Nanobody design against an Archease domain-containing protein

The target is an Archease domain-containing protein from Planctomycetota, or possibly one domain of it.

Target sequence: MTPNVYRFEFERSVPIEEAEMSLHLALFAVEGLFGEARVRLDASYHVVEPCSAIVVDATTEVGAAVVRVFTSLLLHEFGGDGFSVRRAEPAPPAAVEGKAA

Starting nanobody, numbered sequentially along the chain rather than by an antibody scheme: QVQLVESGGGLVQPGGSLRLSCVDSRSIFGIYAHNWYRQAPGKERELVAALLLGVRAFYADSVKGRFTISRDNAKNTVYLQMRDLKPEDTAVYYCNLRIFFSSGPNPWGQGTQVTVSS

Predicted starting complex, target first:
């Protein structure tokens, strides 16, 4: 499976913890589509604290759905000027740390 | 003017427990989260716990497994149950309501002091 990773970078007007809350809302919504177990296994993200960024793994169909829902929530909540998103080279980072139960 | 009112702080020994309370008298419309933040002297305010839509909890790694957020809808009260408290948990704790997609900034209240010391 080819890696597919998205990096979201947030402007100073968007607190990183509010962005992470929006990501958890996206995860909760995607659980409604795929079930909680699939999302726990197949979705991952990492907060890059120093850079005010969130990296989301979209390699699986579940991860891709998370990116789509998250992007929609961010656009509606903060507008297009509040963040940027790009497809990024996969990094060798740790497992998802903020994935909630 | 309606405000969030925090209570339940105090002095506790390491390993002890406290339960913080937050009364939120505002009407809640839309998609929302109740949150607990803390700020220690000389540090930035940090999110401790969030309760999305009254059902989905999310915690900072530093408190995961020790703190529990919950809501009593009948009392309009959000709780933060803190167990196995450590000196690094010493901070002023603030509650907050976020309404997604519609709210401007909410003012911060005075908070409630939690001190973990022998």
């Amino acid at each position: 499976m080819t890696p597919n990773v998205y990096r979201f970078e947030f402007e100073r007007s968007v607190p990183i913890e509010e962005a992470e809350m929006s990501l958890h809302l996206a995860l909760f919504a995607v659980e409604g589509l795929f079930g909680e177990a699939r999302v726990r296994l197949d979705a991952s993200y990492h907060v890059v604290e120093p850079c005010s960024a969130i990296v989301v793994d979209a390699t699986t169909e579940v991860g891709a759905a998370v990116v789509r829902v998250f992007t929609s929530l961010l656009l509606h909540e903060f507008g297009g000027d509040g963040f940027s998103v790009r497809r990024a080279e996969p990094a060798p980072p740790a497992a998802v740390e903020g994935k909630a139960a | 003017q309606v405000q969030l009112v925090e209570s339940g702080g105090g002095l506790v020994q390491p390993g002890g427990s406290l339960r913080l309370s937050c009364v939120d008298s505002r009407s809640i419309f839309g998609i929302y989260a109740h949150n607990w933040y803390r700020q220690a002297p000389g540090k930035e305010r940090e999110l401790v716990a969030a309760l999305l839509l009254g059902v989905r909890a999310f915690y900072a790694d530093s408190v995961k497994g020790r703190f529990t957020i919950s809501r009593d809808n009948a009392k309009n009260t959000v709780y933060l149950q803190m167990r196995d408290l450590k000196p690094e948990d010493t901070a002023v704790y603030y509650c907050n309501l976020r309404i997604f997609f519609s709210s401007g900034p909410n003012p911060w209240g005075q908070g409630t002091q939690v001190t973990v010391s022998s």

All structures and binding outcomes here are computed predictions, not measurements.

The first design carries F101Y in the binder's CDR3, which, per the model, probably impairs recognition of the target. Binder F101 rests against target L73, H76 and E77 and makes a backbone hydrogen bond to E77, whereas tyrosine finds no lasting contact. The pose shifts: binder Y32 engages target L25, H76 and E77, while binder I31, N35 and L47 lose contacts. The site may have no room for the added hydroxyl. The starting design remains the current lead.

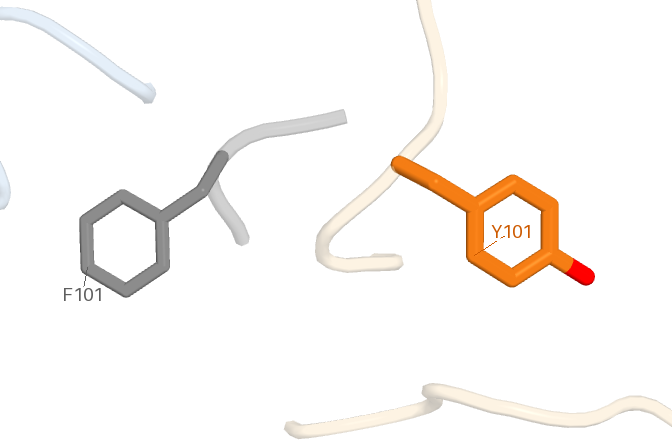
F101Y with the old binder laid onto the new pose, the old side chain gray and the new orange; target residues, blue in the close-ups, are too distant to be drawn here. Dashes in these pictures mark polar contacts in a single prediction; the discussion ignores those that don't recur across predictions.

After L52I in CDR2, the binder is predicted to hold the target more tightly than the current lead does. Leucine touches target H24 and L25, and isoleucine keeps only L25, so the contacts do not explain the gain. Branching nearer the backbone may steady the loop while keeping it hydrophobic. L52I is carried forward.

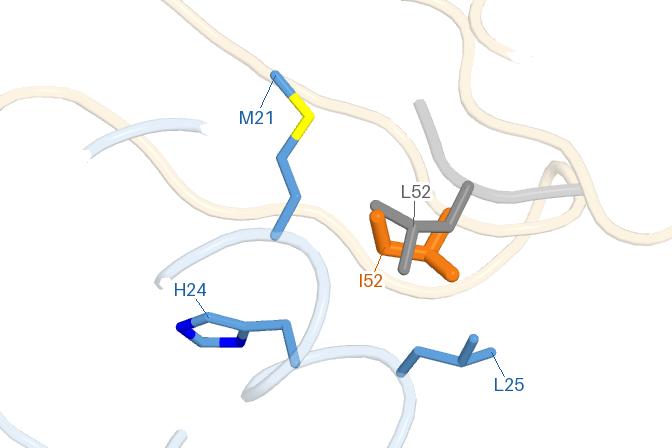
L52I beside target M21, H24 and L25.

In the next design, R56Q in CDR2 sharply lowers predicted binding. The arginine lies along target H24, L27 and F28, hydrogen bonds to H24 and forms a salt bridge with E31. With glutamine, the binder cannot be placed reliably. A shorter, neutral side chain presumably cannot both cover this stretch of helix and pair with its acid. R56 stays.

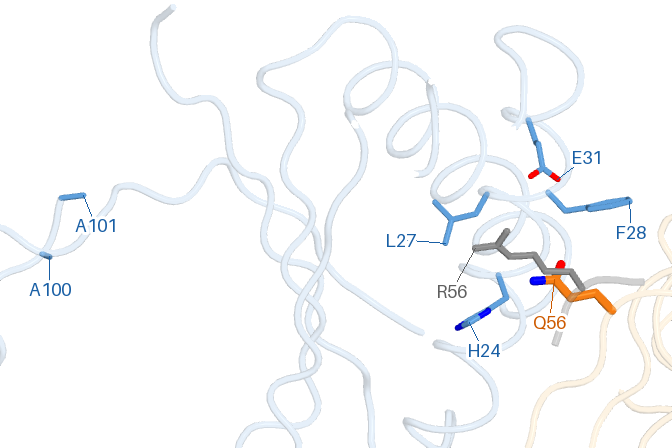
R56Q with target H24, L27, F28 and E31.

For F100Y in CDR3, the computed result is that binding worsens greatly. Phenylalanine sits against target M21, S22 and L25. Tyrosine keeps those contacts, reaches target E77 and adds a hydrogen bond to the M21 backbone, so the contacts alone would suggest a gain. Burying the hydroxyl may cost more than the new bond repays. The edit is dropped.

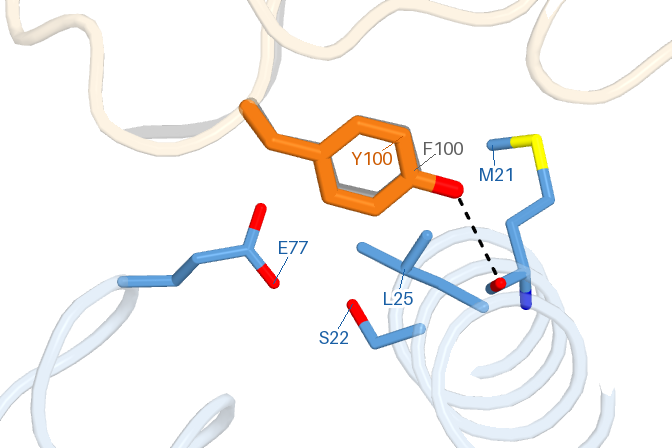
F100Y among target M21, S22, L25 and E77.

The binder is next changed by F58I in CDR2, and what follows is enhanced predicted binding. Both side chains contact target E20, M21 and H24, while elsewhere binder R98 loses its contact with target M21. No new interaction accounts for the improvement, though the smaller aliphatic group may fit the helix surface more comfortably than a ring. The current lead now carries L52I and F58I.

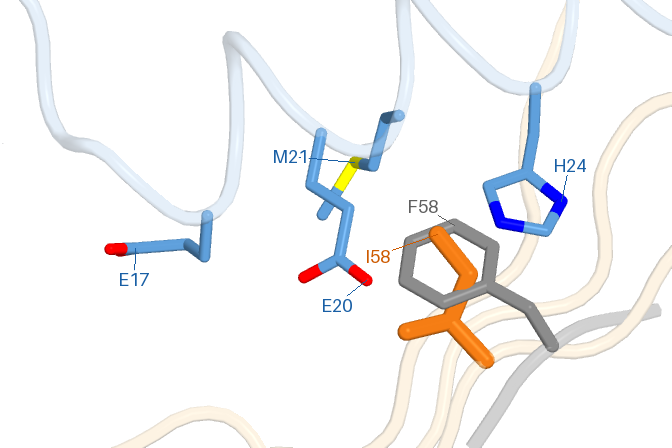
F58I facing target E17, E20, M21 and H24.

Per the model, combining L53D and R56L in CDR2 with F101H in CDR3 probably impairs recognition severely. In the current lead, binder L53 and R56 both lean on target F28, R56 pairs with target E31, and binder F101 meets target L25, L73, H76 and E77. The variant has no dependable docking arrangement. Making hydrophobic contacts polar and removing a salt bridge could each hurt, but their shares cannot be separated. None is kept.

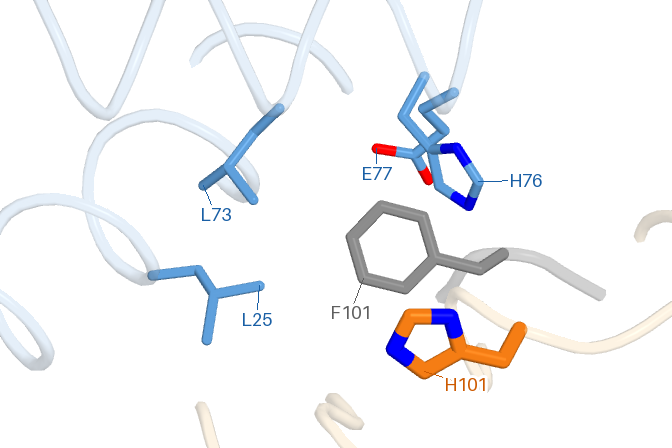
F101H with target L25, L73, H76 and E77, the variant laid onto the earlier pose.

After A33D in CDR1, the binder is expected to hold the target far more loosely than the current lead does. Alanine only grazes target M21, yet with aspartate the model settles on no convincing complex. A larger, charged group probably sits badly beside that hydrophobic side chain, so even a marginal contact can be sensitive. A33 is retained.

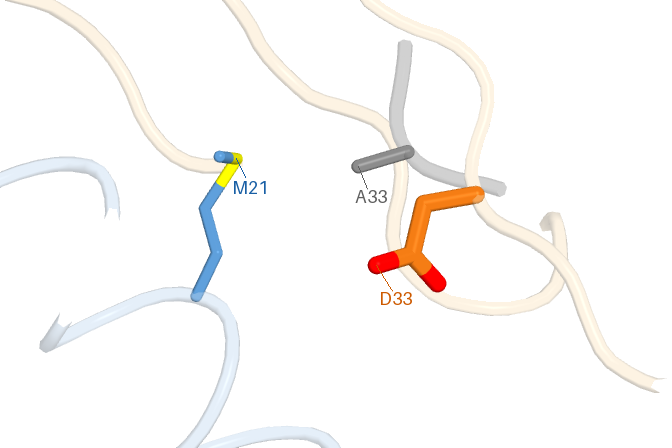
A33D next to target M21.

In the following design, R56K lowers predicted binding. Lysine still touches target H24 and now contacts the target's terminal A101, hydrogen bonding to its backbone. It gives up the H24 hydrogen bond, the packing on L27 and F28 and the E31 salt bridge. Binder I52 and F101 also lose packing on target L25 and E77, respectively. Positive charge alone seems insufficient, and the edit is set aside.

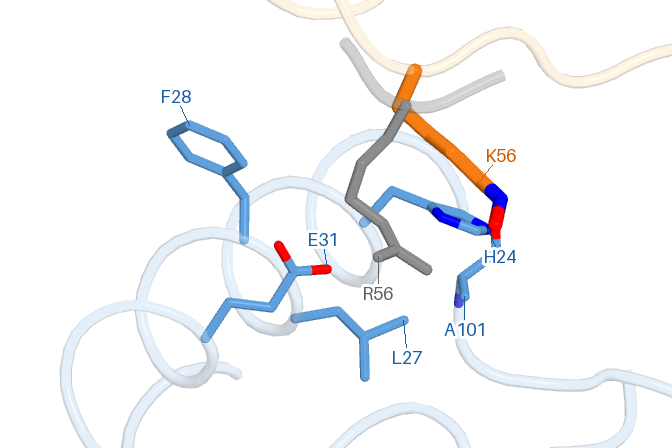
R56K with target H24, L27, F28, E31 and A101.

With R98Q in CDR3, modelled binding worsens markedly. Glutamine preserves arginine's packing on target E18 and the hydrogen bond to its backbone, and adds contact with M21, but loses the S22 hydrogen bond and E77 salt bridge. Binder N106 gains a hydrogen bond to target E18, while binder L47 leaves target E17 and binder R56 leaves target H24. Failing to span from E18 to E77 is a plausible cause. The current lead stands.

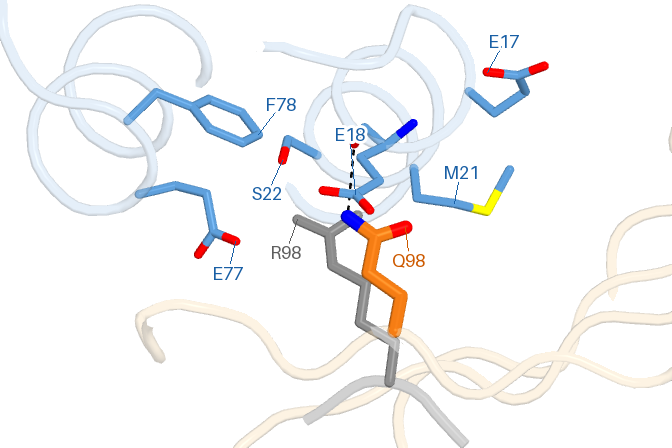
R98Q near target E18, M21, S22 and E77.

The binder is changed by R56S, and the prediction is impaired binding. Serine still hydrogen bonds to target H24, but the packing on H24, L27 and F28 and the salt bridge to E31 disappear. That hydrogen bond apparently cannot replace everything the long arginine supplies, and serine is not adopted.

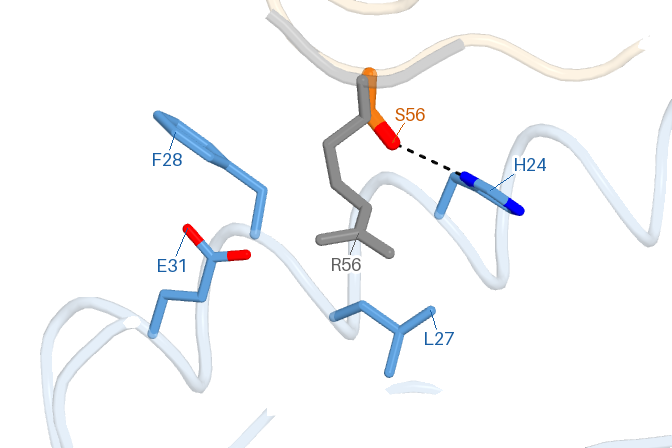
R56S alongside target H24, L27, F28 and E31.

According to the model, F101V probably weakens recognition a great deal. Valine makes backbone hydrogen bonds to target H76 and E77 and still touches H76, but loses the ring's packing on L25, L73 and E77. Hydrophobicity without enough reach seems inadequate for this patch. F101 stays.

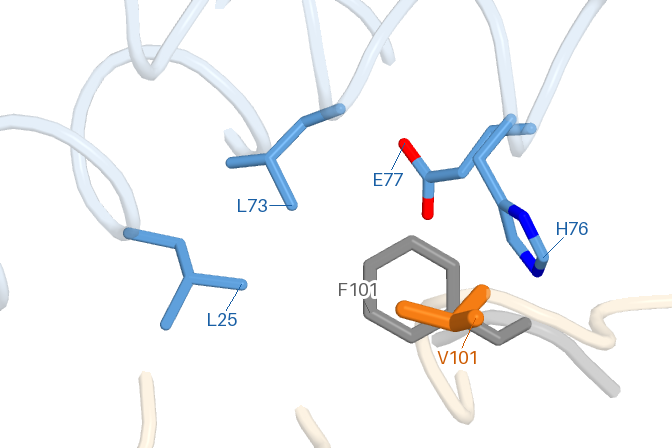
F101V with target L25, L73, H76 and E77.

After N35D in CDR1 together with L53K and A57L in CDR2, the binder's predicted hold is far looser than the current lead's. Beforehand, these positions meet target M21, F28 and, faintly, H24, respectively. Afterwards, no trustworthy pose emerges. New charges beside hydrophobic target residues are plausible causes, as is extra bulk at binder position 57, but no edit is isolated. All are discarded.

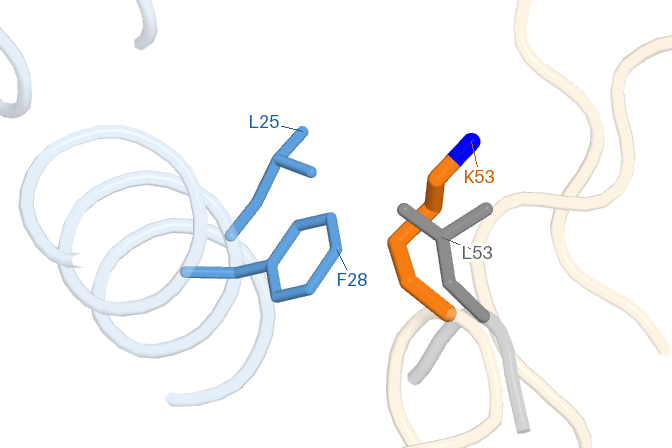
L53K near target L25 and F28, the variant laid onto the earlier pose.

Next, R56T steeply lowers computed binding. Arginine's contacts with target H24, L27, F28 and E31 give way to an uncertain placement of the whole binder. Threonine is probably too short to reproduce them, although the contacts do not show why it fares worse than serine. The current lead is unchanged.

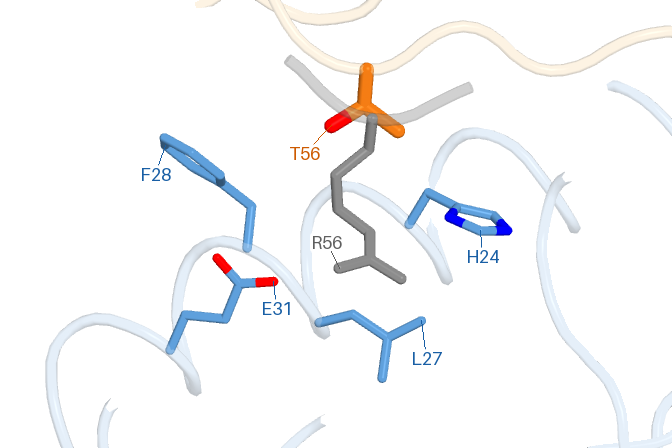
R56T beside target H24, L27, F28 and E31.

For V55N in CDR2, predicted binding worsens substantially. Valine rests on target F28, whereas asparagine has no consistent partner. Binder R56 also loses its packing on F28, binder F100 leaves target M21, and binder Y32 replaces I31 against target L25. A polar amide probably suits the aromatic surface poorly, with effects that spread across the interface. V55 is kept.

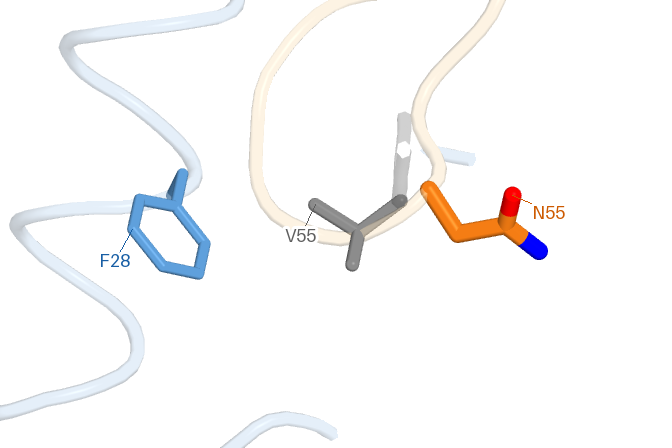
V55N next to target F28.

The binder's CDR2 is changed by V55A, A57T and I58F together, and modelled binding is impaired. Alanine still reaches target F28, threonine loses the faint contact with target H24, and the restored phenylalanine meets target E20, M21 and H24 as isoleucine does. Undoing the favorable F58I probably contributes, but this design cannot apportion the loss. The combination is dropped.

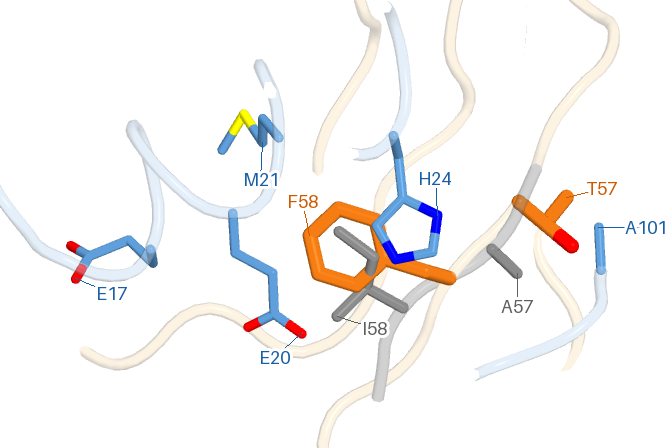
I58F and A57T with target E17, E20, M21 and H24.

Per the model, F101E probably impairs recognition severely. Phenylalanine covers target L25, L73, H76 and E77, while the glutamate variant yields no credible bound arrangement. Losing the ring and placing a negative charge near two leucines and the acidic E77 are both likely to be costly. The edit is not carried forward.

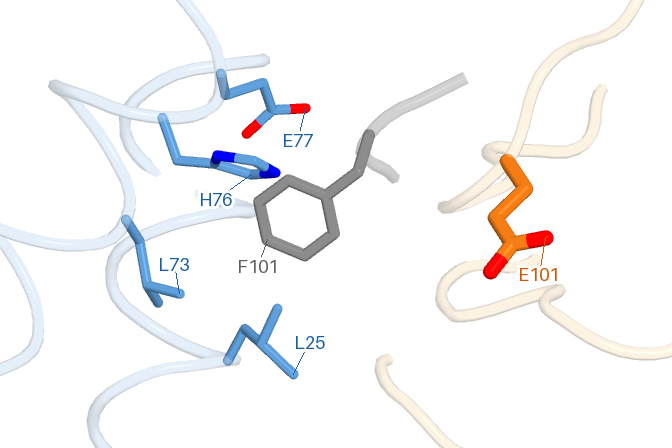
F101E with target L25, L73, H76 and E77, the variant laid onto the earlier pose.

After I31F in CDR1, L53I in CDR2 and R98Y in CDR3, the binder is predicted to hold the target more tightly than the current lead does. Binder F31 keeps the contact with target L25, and binder I53 touches L25 as well as F28. Binder Y98 lies against target E18, M21 and E77 and hydrogen bonds to E77, giving up arginine's salt bridge and its hydrogen bonds to E18 and S22. Unlike glutamine, tyrosine still spans from E18 to E77, suggesting that reach matters more than charge here. No single edit can take the credit, and all three enter the current lead.

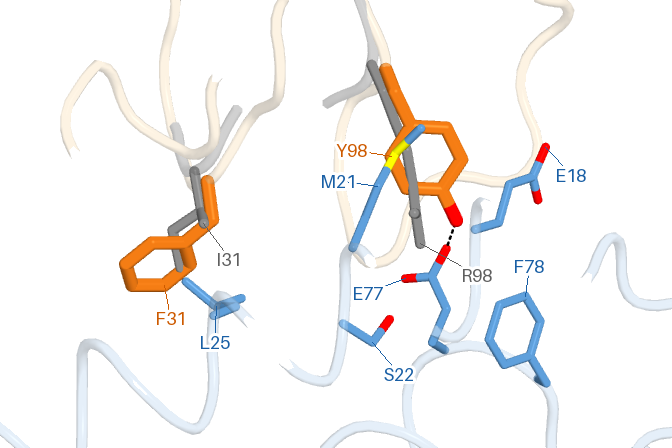
R98Y and I31F with target E18, M21, S22, L25, E77 and F78.

On its own, A57T in CDR2 raises predicted binding. Threonine, like alanine, only brushes target H24, so its own contacts do not explain the gain. Elsewhere, the binder's framework Y37 gains packing and a hydrogen bond with target E17, while binder F31 leaves target L25 and binder A50 leaves target M21. A subtle reseating of the binder may be responsible. The earlier loss with V55A and I58F may therefore have come from those companion edits, although the background differed. A57T is kept.

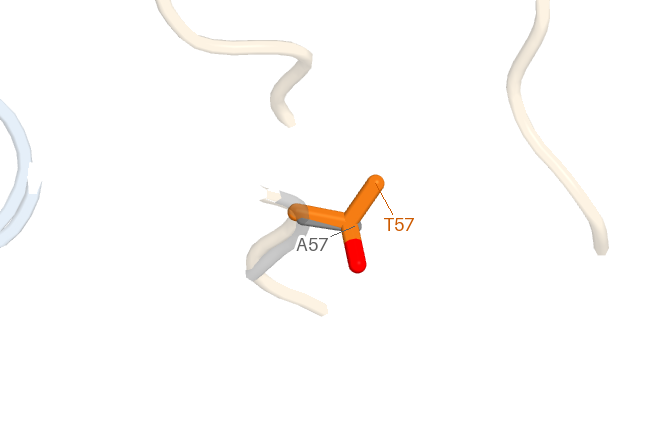
A57T, with no target residue close enough to be drawn.

This last design is the best overall. It carries I31F, L52I, L53I, A57T, F58I and R98Y, has a confidently modelled interface, and is predicted to bind far better than the starting nanobody.

Final sequence: QVQLVESGGGLVQPGGSLRLSCVDSRSIFGFYAHNWYRQAPGKERELVAALIIGVRTIYADSVKGRFTISRDNAKNTVYLQMRDLKPEDTAVYYCNLYIFFSSGPNPWGQGTQVTVSS

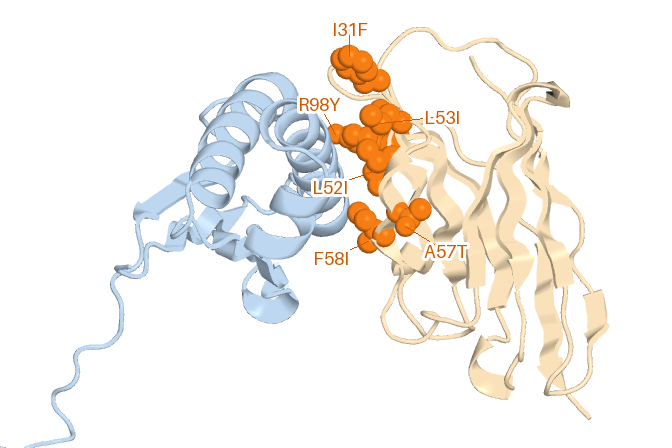
The whole final complex, with the target pale blue, the binder pale orange and the side chains that differ from the start shown as orange spheres.

The predictions favor a binder that covers the target's helical face at M21, H24, L25 and F28 with hydrophobic side chains and meets the surrounding glutamates with polar groups. In CDR2, that means isoleucine at 52 and 58, aliphatic residues such as I53 and V55 against target F28, and threonine at 57. Binder position 56 favors arginine, which both lies along the helix and pairs with target E31, and no replacement tried matches it. In CDR3, the model prefers phenylalanine at 100 and 101, the latter reaching target L73, H76 and E77. Binder position 98 appears to need a side chain that spans target E18 to E77, as arginine and tyrosine do, while framework Y37 and L47 cover target E17.

The predictions argue against adding a hydroxyl to binder F100 or F101, shrinking or charging position 101, shortening 56, or using glutamine at 98. They also disfavor new polar or charged groups beside the target's hydrophobic residues, as with aspartate at binder position 33 and asparagine at 55.